# Designing a minibinder against a bacterial ABC transporter

The binder covers a largely hydrophobic stretch of β-strands and neighboring helices on a putative bacterial ABC transporter. Two of its strands pair with the target's strands, and a helix lies across the surface between them.

Target: MAAHADRRFADLSGGERQRVLLARALAQQPDVLVLDEPTNHLDIRHQVELLALLRAQRTTTLVALHDLNAAASVCDRLHVLAGGTLVASGPPREVLTPDLLAEVFGVRAAVTRHPLTGDPLIAFDHRTPADRPPEPPPFMGN

Starting binder: MRRRRRRRRIAIVVAYEDEEEEESEDMEMKVLKSEIAFALLQMALELFPHFDPIAIINEDDEEFVFTYEELERLVERARERRRRR

Computed backbone of the complex, before any changes:
Amino acid sequence: MAAHADRRFADLSGGERQRVLLARALAQQPDVLVLDEPTNHLDIRHQVELLALLRAQRTTTLVALHDLNAAASVCDRLHVLAGGTLVASGPPREVLTPDLLAEVFGVRAAVTRHPLTGDPLIAFDHRTPADRPPEPPPFMGN
Amino acid sequence: MRRRRRRRRIAIVVAYEDEEEEESEDMEMKVLKSEIAFALLQMALELFPHFDPIAIINEDDEEFVFTYEELERLVERARERRRRR
Repeated sequence: MAAHADRRFADLSGGERQRVLLARALAQQPDVLVLDEPTNHLDIRHQVELLALLRAQRTTTLVALHDLNAAASVCDRLHVLAGGTLVASGPPREVLTPDLLAEVFGVRAAVTRHPLTGDPLIAFDHRTPADRPPEPPPFMGN
Repeated sequence: MRRRRRRRRIAIVVAYEDEEEEESEDMEMKVLKSEIAFALLQMALELFPHFDPIAIINEDDEEFVFTYEELERLVERARERRRRR
């Protein structure tokens, strides 16, 4: 039993609670940790703190993230899904290209290096969307 | 020469989803609330065969712990449910 952590859990912000949950899961030393959008609804400070914890720990982790820059900074490999189909897989530097961002995500962007870390850094053009995303495959009935 | 650890950090990133389905009230679906969650668990089984315990924190901050076989069974039931639409 995590002594005293439960007594103070109700006093924590959502971001503090998320970090406590992650730390408890890691302390159990699972072979694999699976996280479903763990940064969802967190402010930037708490997102950075959670991702730093993920980066520092050594448990094999599979995480669903919607923030491409966060994924590039924390993870060794990315799997990109579009319409339920795996469309790209590999290290972030190989996956996160302007062509993939335009064709799959429908966004115009440049990919550069983060000045502090050297990780791939996506600079989104928030003024001009890409022409269009790829068309999904035909579906078979309803 | 130092040996690299096999433990990795892998992200699943979803560009878009085509499907609009209402969520089931099935209790086994607490960890499978979305297409992203389903894809995440299928990927876990494929990437890490026979690794356990598998700890999961879902999008609602609920924690679950499974053996490989338990998770495999849960995912298969969800897969069968999706085939029956």

All structures here are modeled, so every effect on binding is a prediction, not a measurement. Each step makes its swaps in the best design so far and is compared with it. Swaps always refer to binder residues.

## Step 1: M43Q

Problem: What does M43Q do in the binder's second helix?

Solution: Predicted binding is unchanged, and M43 stays. Methionine rests against target L62 and H79, whereas glutamine hydrogen-bonds to H79, a polar contact that may offset the lost packing.

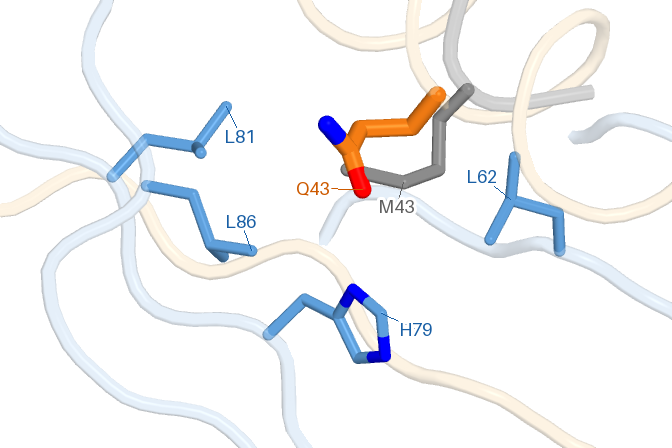
M43Q near target L62 and H79, with the old side chain gray, the new one orange and target residues blue. In every panel, a dashed line is a polar contact in that particular model; the discussion ignores those that don't recur across predictions.

## Step 2: R5K

Problem: Does R5K, near the N-terminus, matter?

Solution: It ranks about the same and is not kept. Arginine has no lasting target contact; lysine forms a salt bridge with target D31, perhaps too exposed to add much.

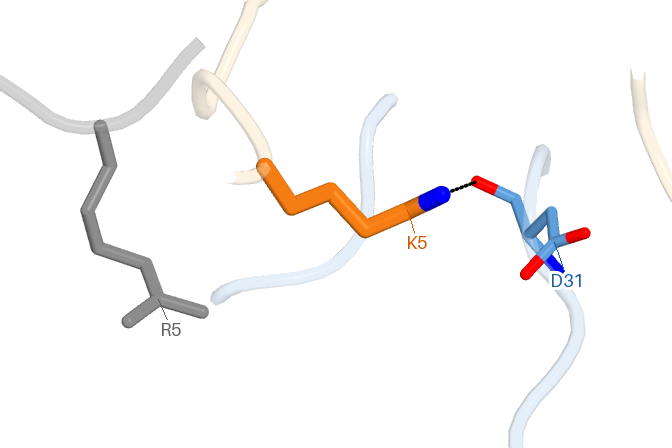
R5K beside target D31, with the old binder overlaid on the new pose.

## Step 3: I12V/V13L

Problem: How does I12V/V13L fare in the first strand?

Solution: The pair is predicted to be tolerated, but is not adopted. V12 retains isoleucine's contacts with target L62 and L81. L13 keeps target L68, loses F105 and reaches L65, L78 and V80. Both remain hydrophobic and preserve their backbone hydrogen bonds.

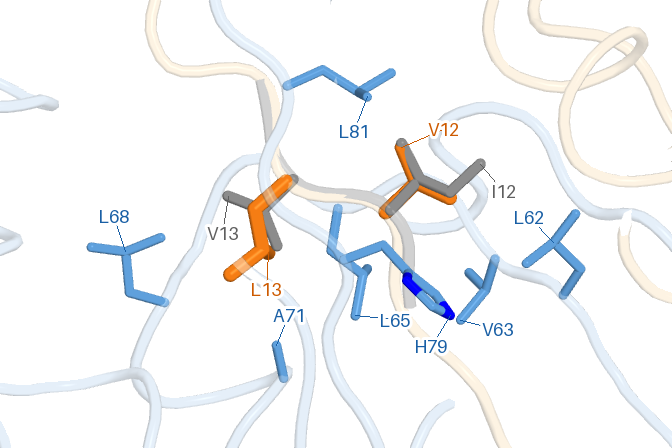
I12V/V13L among target L62, L65, L68 and L81.

## Step 4: F48Y/I57T

Problem: What follows from F48Y/I57T, in a loop and the second strand?

Solution: This variant is expected to be a much weaker binder and is discarded. Tyrosine touches target V32 and T60 as phenylalanine does. Threonine keeps the strand pairing and target L35 but loses L21. Added polarity on a hydrophobic surface may be costly, though neither swap is isolated.

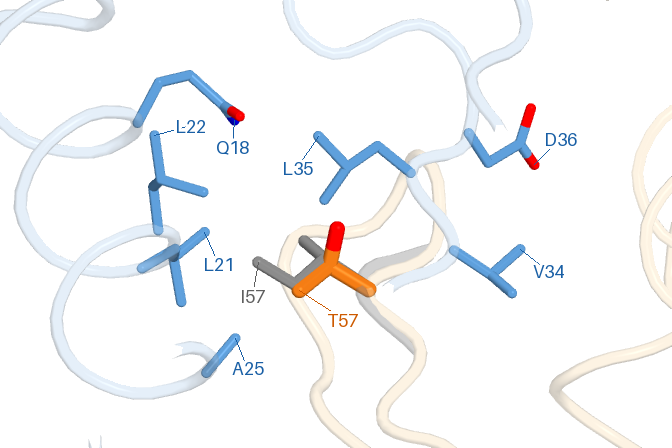
I57T near target L21, V34, L35 and D36.

## Step 5: I54W/D61V

Problem: How does the binder respond to I54W/D61V, in its second and third strands?

Solution: It ranks far worse, so both swaps are dropped. Beforehand, I54 touches target V32 and D61 touches target L21. The variant cannot be placed reliably on the target, leaving its contacts unknown. Crowding by tryptophan is only a guess.

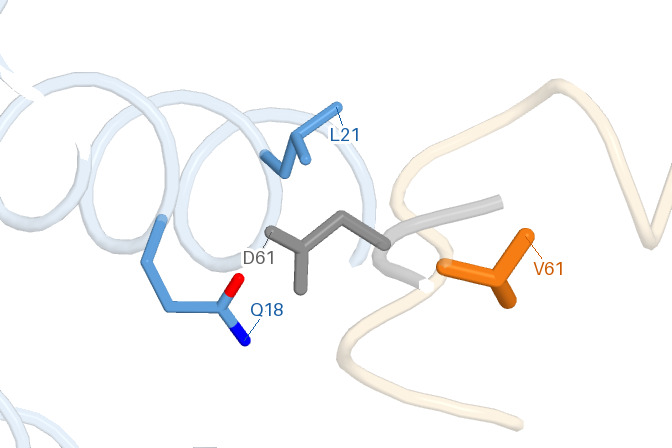
D61V near target Q18 and L21, with the variant overlaid on the earlier design's pose.

## Step 6: R9K/E59L

Problem: What is the effect of R9K/E59L, in the first strand and a distant loop?

Solution: Predicted binding is sharply reduced, and the pair is rejected. Lysine loses arginine's salt bridge with target D76 and its hydrogen bond to the V74 backbone, bonding instead to the backbones of target Q57 and T59. Leucine removes a like-charge pairing with target D36 but sets a nonpolar group against that acid. Either change could be responsible.

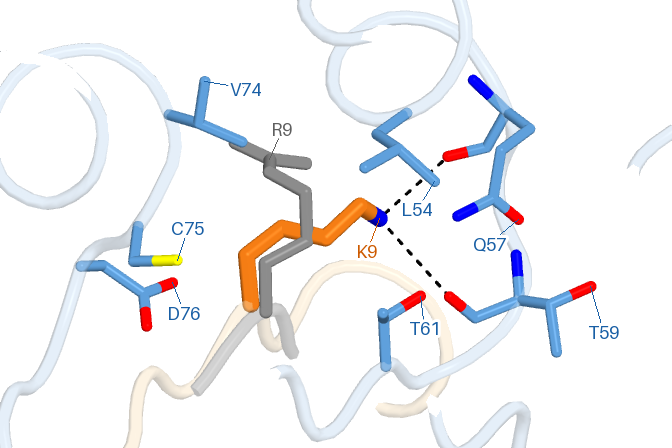
R9K among target Q57, T59, V74 and D76.

## Step 7: R5E/D18Y

Problem: Do the loop swaps R5E/D18Y shift the prediction?

Solution: The design ranks about level, so neither is retained. Position 5 has no stable target contact with either charge, and tyrosine lies against target G83 just as aspartate does. Both positions appear peripheral.

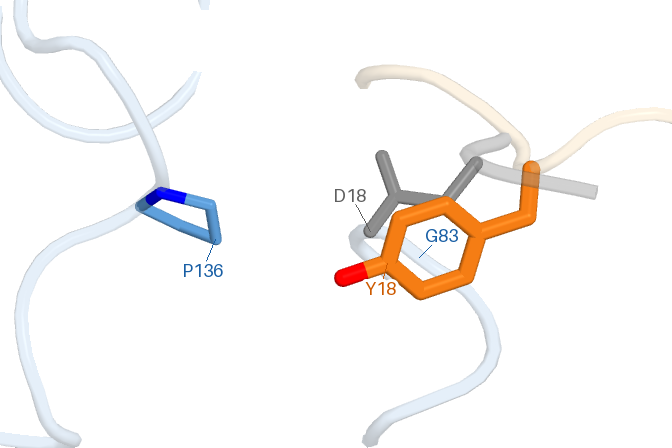
D18Y near target G83 and P136.

## Step 8: I57F/E59T

Problem: What happens with I57F/E59T, at the end of the second strand?

Solution: The pair is predicted to be very damaging and is set aside. Phenylalanine keeps target L21 and L35 and adds Q18, L22 and P38. Threonine removes the negative charge beside target D36 but only grazes it. The contacts do not explain the loss; touching more residues need not mean fitting better.

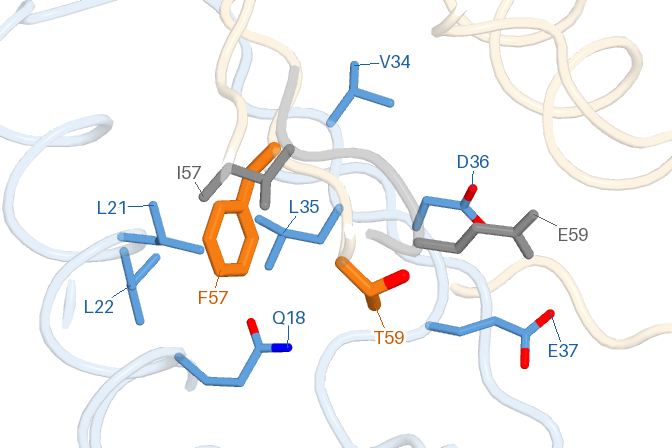
I57F/E59T near target Q18, L21, L22, L35 and D36.

## Step 9: A15S

Problem: What does A15S do just after the first strand?

Solution: It is expected to enhance affinity and joins the best design so far. Like alanine, serine touches target V104 and F105 and makes a backbone hydrogen bond with L81. Binder L47 gains contact with target H79, while binder Y16 loses a backbone bond to target G83. These shifts offer no clear explanation.

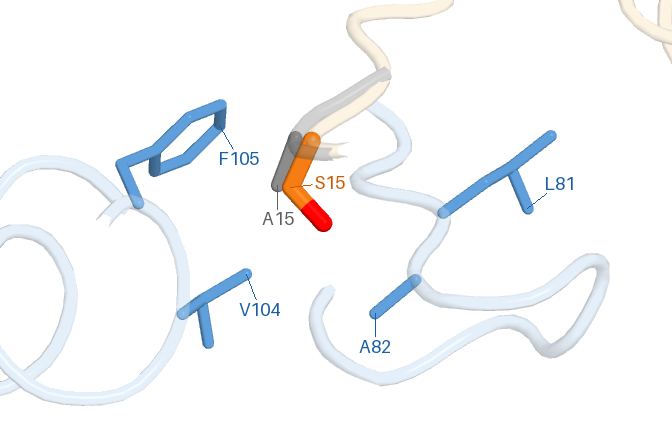
A15S beside target L81, V104 and F105.

## Step 10: L47R

Problem: How does L47R, in the second helix, compare with the A15S design?

Solution: Predicted binding is essentially unchanged, and L47 remains. Arginine gives up leucine's contact with target H79 and approaches the like-charged R77. Its flexibility may soften the repulsion.

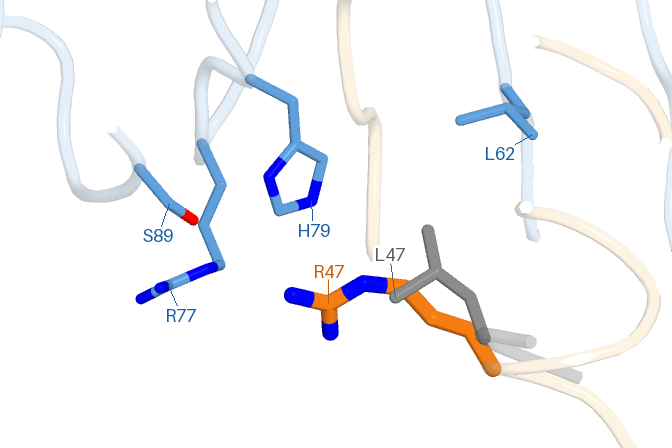
L47R near target R77 and H79.

## Step 11: L40H

Problem: What about L40H, earlier in that helix?

Solution: It is expected to reduce affinity greatly and is rejected. Leucine sits among target V34, D36, L62 and A64. Histidine loses D36, adds V63 and hydrogen-bonds to the L62 backbone. That bond probably cannot repay burying a polar ring in a mostly hydrophobic site.

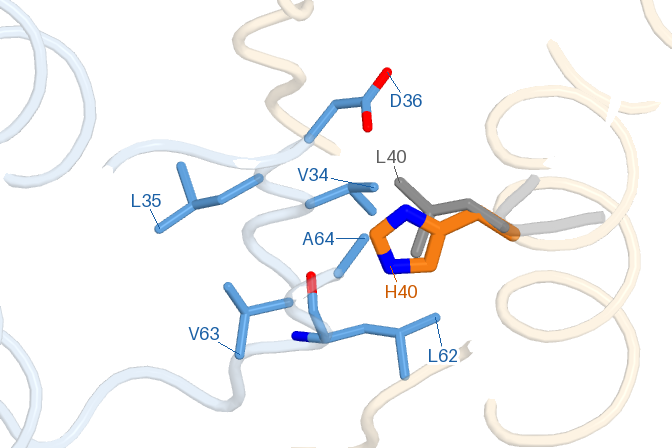
L40H among target V34, D36, L62, V63 and A64.

## Step 12: F48R

Problem: How does F48R fare in the loop after the helix?

Solution: The variant is expected to be a weaker binder, so F48 stays. Phenylalanine covers target V32, T60 and L62, while arginine makes no persistent contact. Binder M43 and L47 also lose packing, suggesting that the ring helps seat the helix.

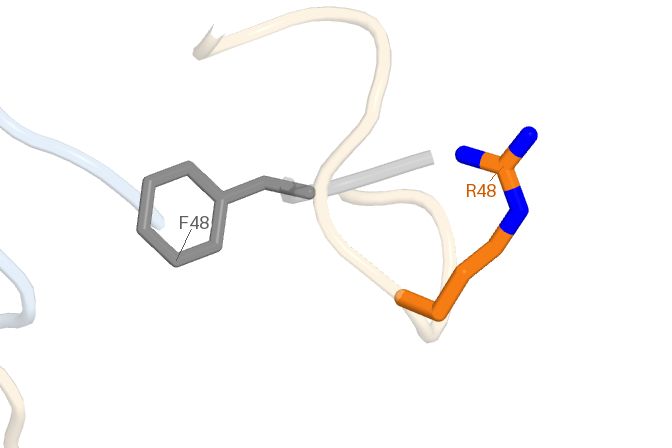
F48R, with the old binder overlaid on the new pose and no target residue close enough to draw.

## Step 13: V13L/Y16G

Problem: What comes of V13L/Y16G, in and after the first strand?

Solution: The pair ranks about the same and is not carried forward. Leucine adds target L65 and L78 to valine's L68 and V80. Glycine loses tyrosine's contacts with target L81 through G84. Either the ring contributes little or gains elsewhere mask its loss.

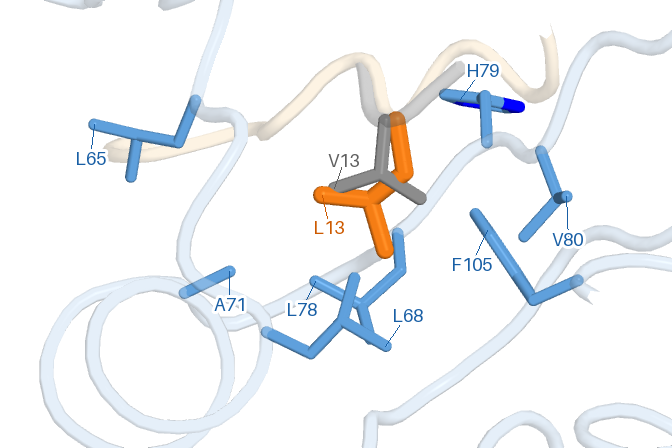
V13L among target L65, L68, L78 and V80.

## Step 14: F48W

Problem: What does the larger ring of F48W do?

Solution: It is predicted to be tolerated, without displacing F48. Tryptophan covers the same target V32, T60 and L62. Together with F48R, this suggests that the patch prefers a large hydrophobic group.

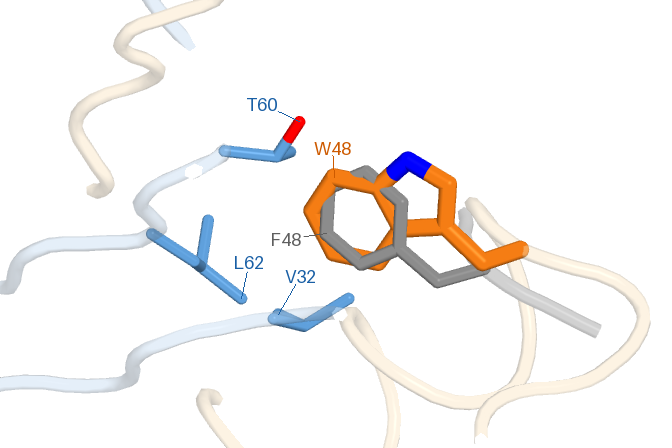
F48W against target V32, T60 and L62.

## Step 15: I54L

Problem: Does I54L make a difference in the second strand?

Solution: Predicted binding holds steady, and I54 stays. Isoleucine only brushes target V32 and V34 in this design. Leucine meets both more fully, with no evident benefit.

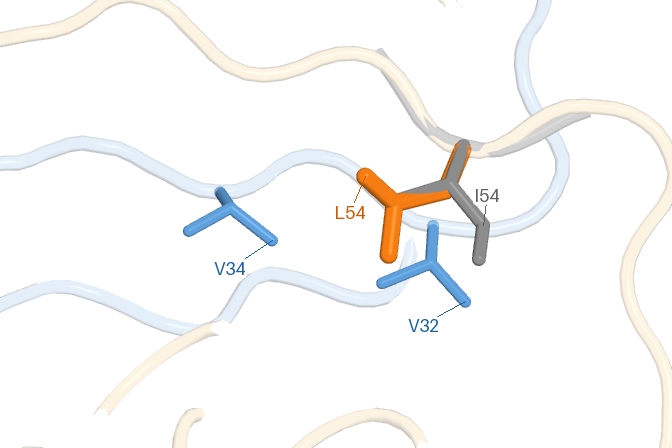
I54L beside target V32 and V34.

## Step 16: V14P/A55E

Problem: How does V14P/A55E, with a swap in each paired strand, turn out?

Solution: Its rank barely moves, and it is not adopted. Proline trades valine's contact with target L81 for H66. Glutamate keeps alanine's backbone pairing and target P30 contact, reaches A25 and L33, and hydrogen-bonds to Q28. Proline often disrupts strands, but may be accommodated because it falls at the end of this one.

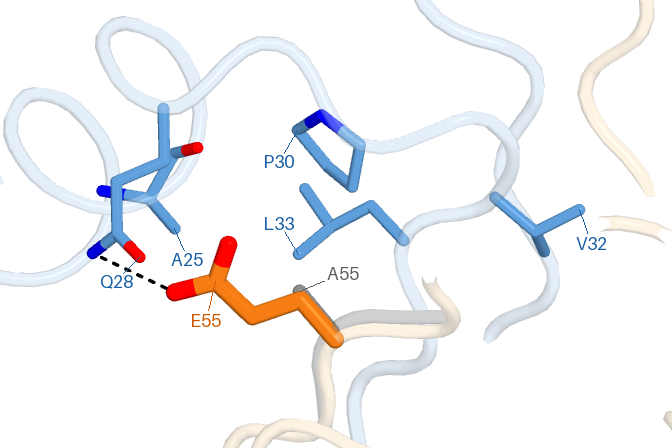
A55E near target A25, Q28, P30 and L33.

## Step 17: I54V

Problem: What does the smaller side chain of I54V do?

Solution: It is predicted to be neutral and is not kept. Valine settles against target V32 and V34, which isoleucine only skims. These similar aliphatic residues seem interchangeable here.

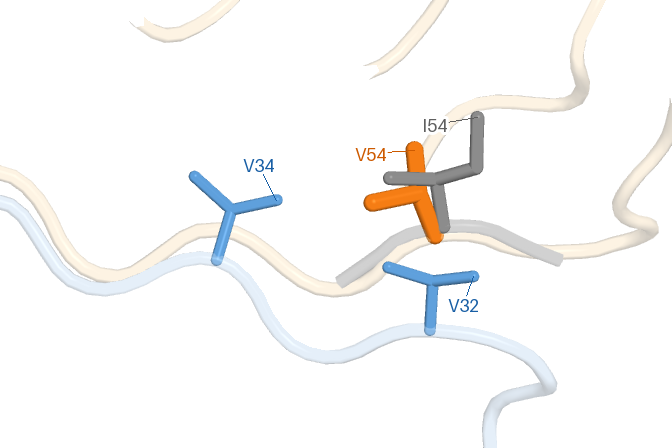
I54V beside target V32 and V34.

## Step 18: R8E/E59R

Problem: What is the result of the charge reversals R8E/E59R, in separate loops?

Solution: Predicted binding is improved, and both swaps enter the best design so far. Position 8 keeps its backbone hydrogen bond with target T61. Where E59 faces the like-charged target D36, R59 forms salt bridges with D36 and E37. Binder E63 also gains a salt bridge with target R24. Better charge matching is a plausible cause, but neither swap is tested alone.

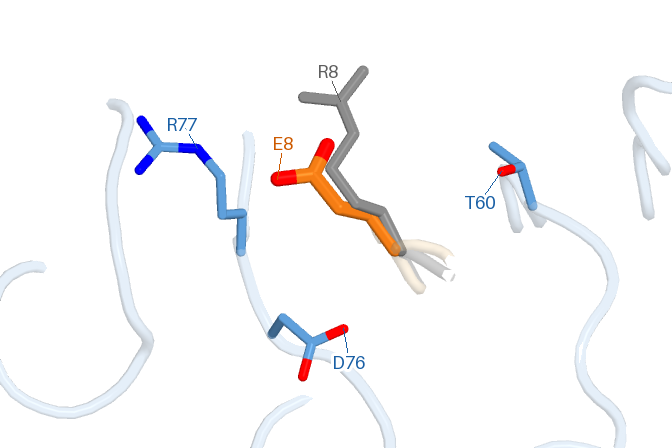
R8E near target T60, D76 and R77.

## Step 19: R7G

Problem: What does R7G do in the N-terminal loop?

Solution: The design ranks about the same, and R7 is retained. Arginine lies along target R58, T59 and T60. Glycine instead hydrogen-bonds to R58 and T60 through its backbone, which may compensate.

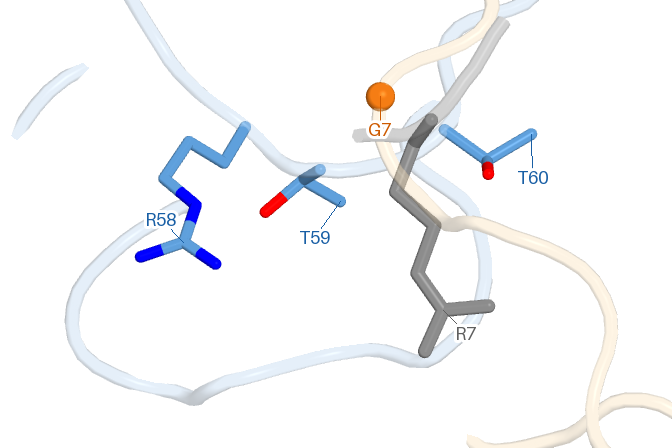
R7G beside target R58, T59 and T60.

## What this target wants from a binder

The best design overall carries R8E, A15S and E59R. It ranks better than the start and has a confidently modeled interface.

Final binder: MRRRRRRERIAIVVSYEDEEEEESEDMEMKVLKSEIAFALLQMALELFPHFDPIAIINRDDEEFVFTYEELERLVERARERRRRR

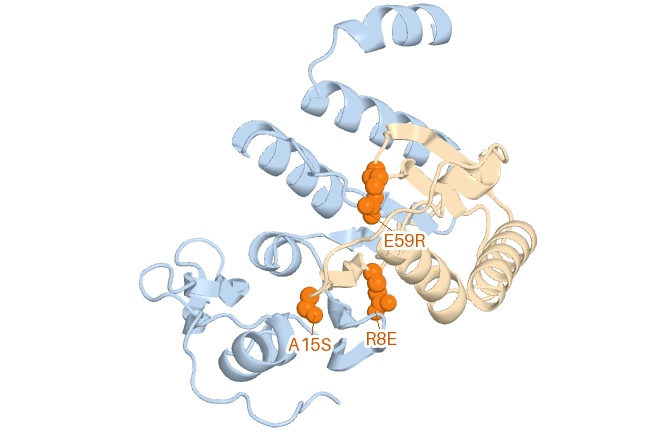
The final complex, with the target pale blue, the binder pale orange and side chains that differ from the start as orange spheres.

The predictions favor preserving the backbone pairing that runs through binder positions 8–15 and 53–57. Between these segments, they favor leucine at 40 and phenylalanine or tryptophan at 48, over the target's V32, V34 and L62. Serine is preferred to alanine at 15, for unclear reasons. Aliphatic residues suit 12, 13 and 54, while 5, 7, 18, 43 and 47 appear permissive.

Evidence from paired swaps is less certain. It favors isoleucine at 57 against target L21 and L35, arginine at 9 beside target D76, and arginine at 59 facing target D36 and E37, together with glutamate at 8.

The predictions argue against L40H, F48R and the combinations F48Y/I57T, I54W/D61V, R9K/E59L and I57F/E59T. Overall, they favor well-fitted hydrophobic side chains at the center and complementary charges at the rim.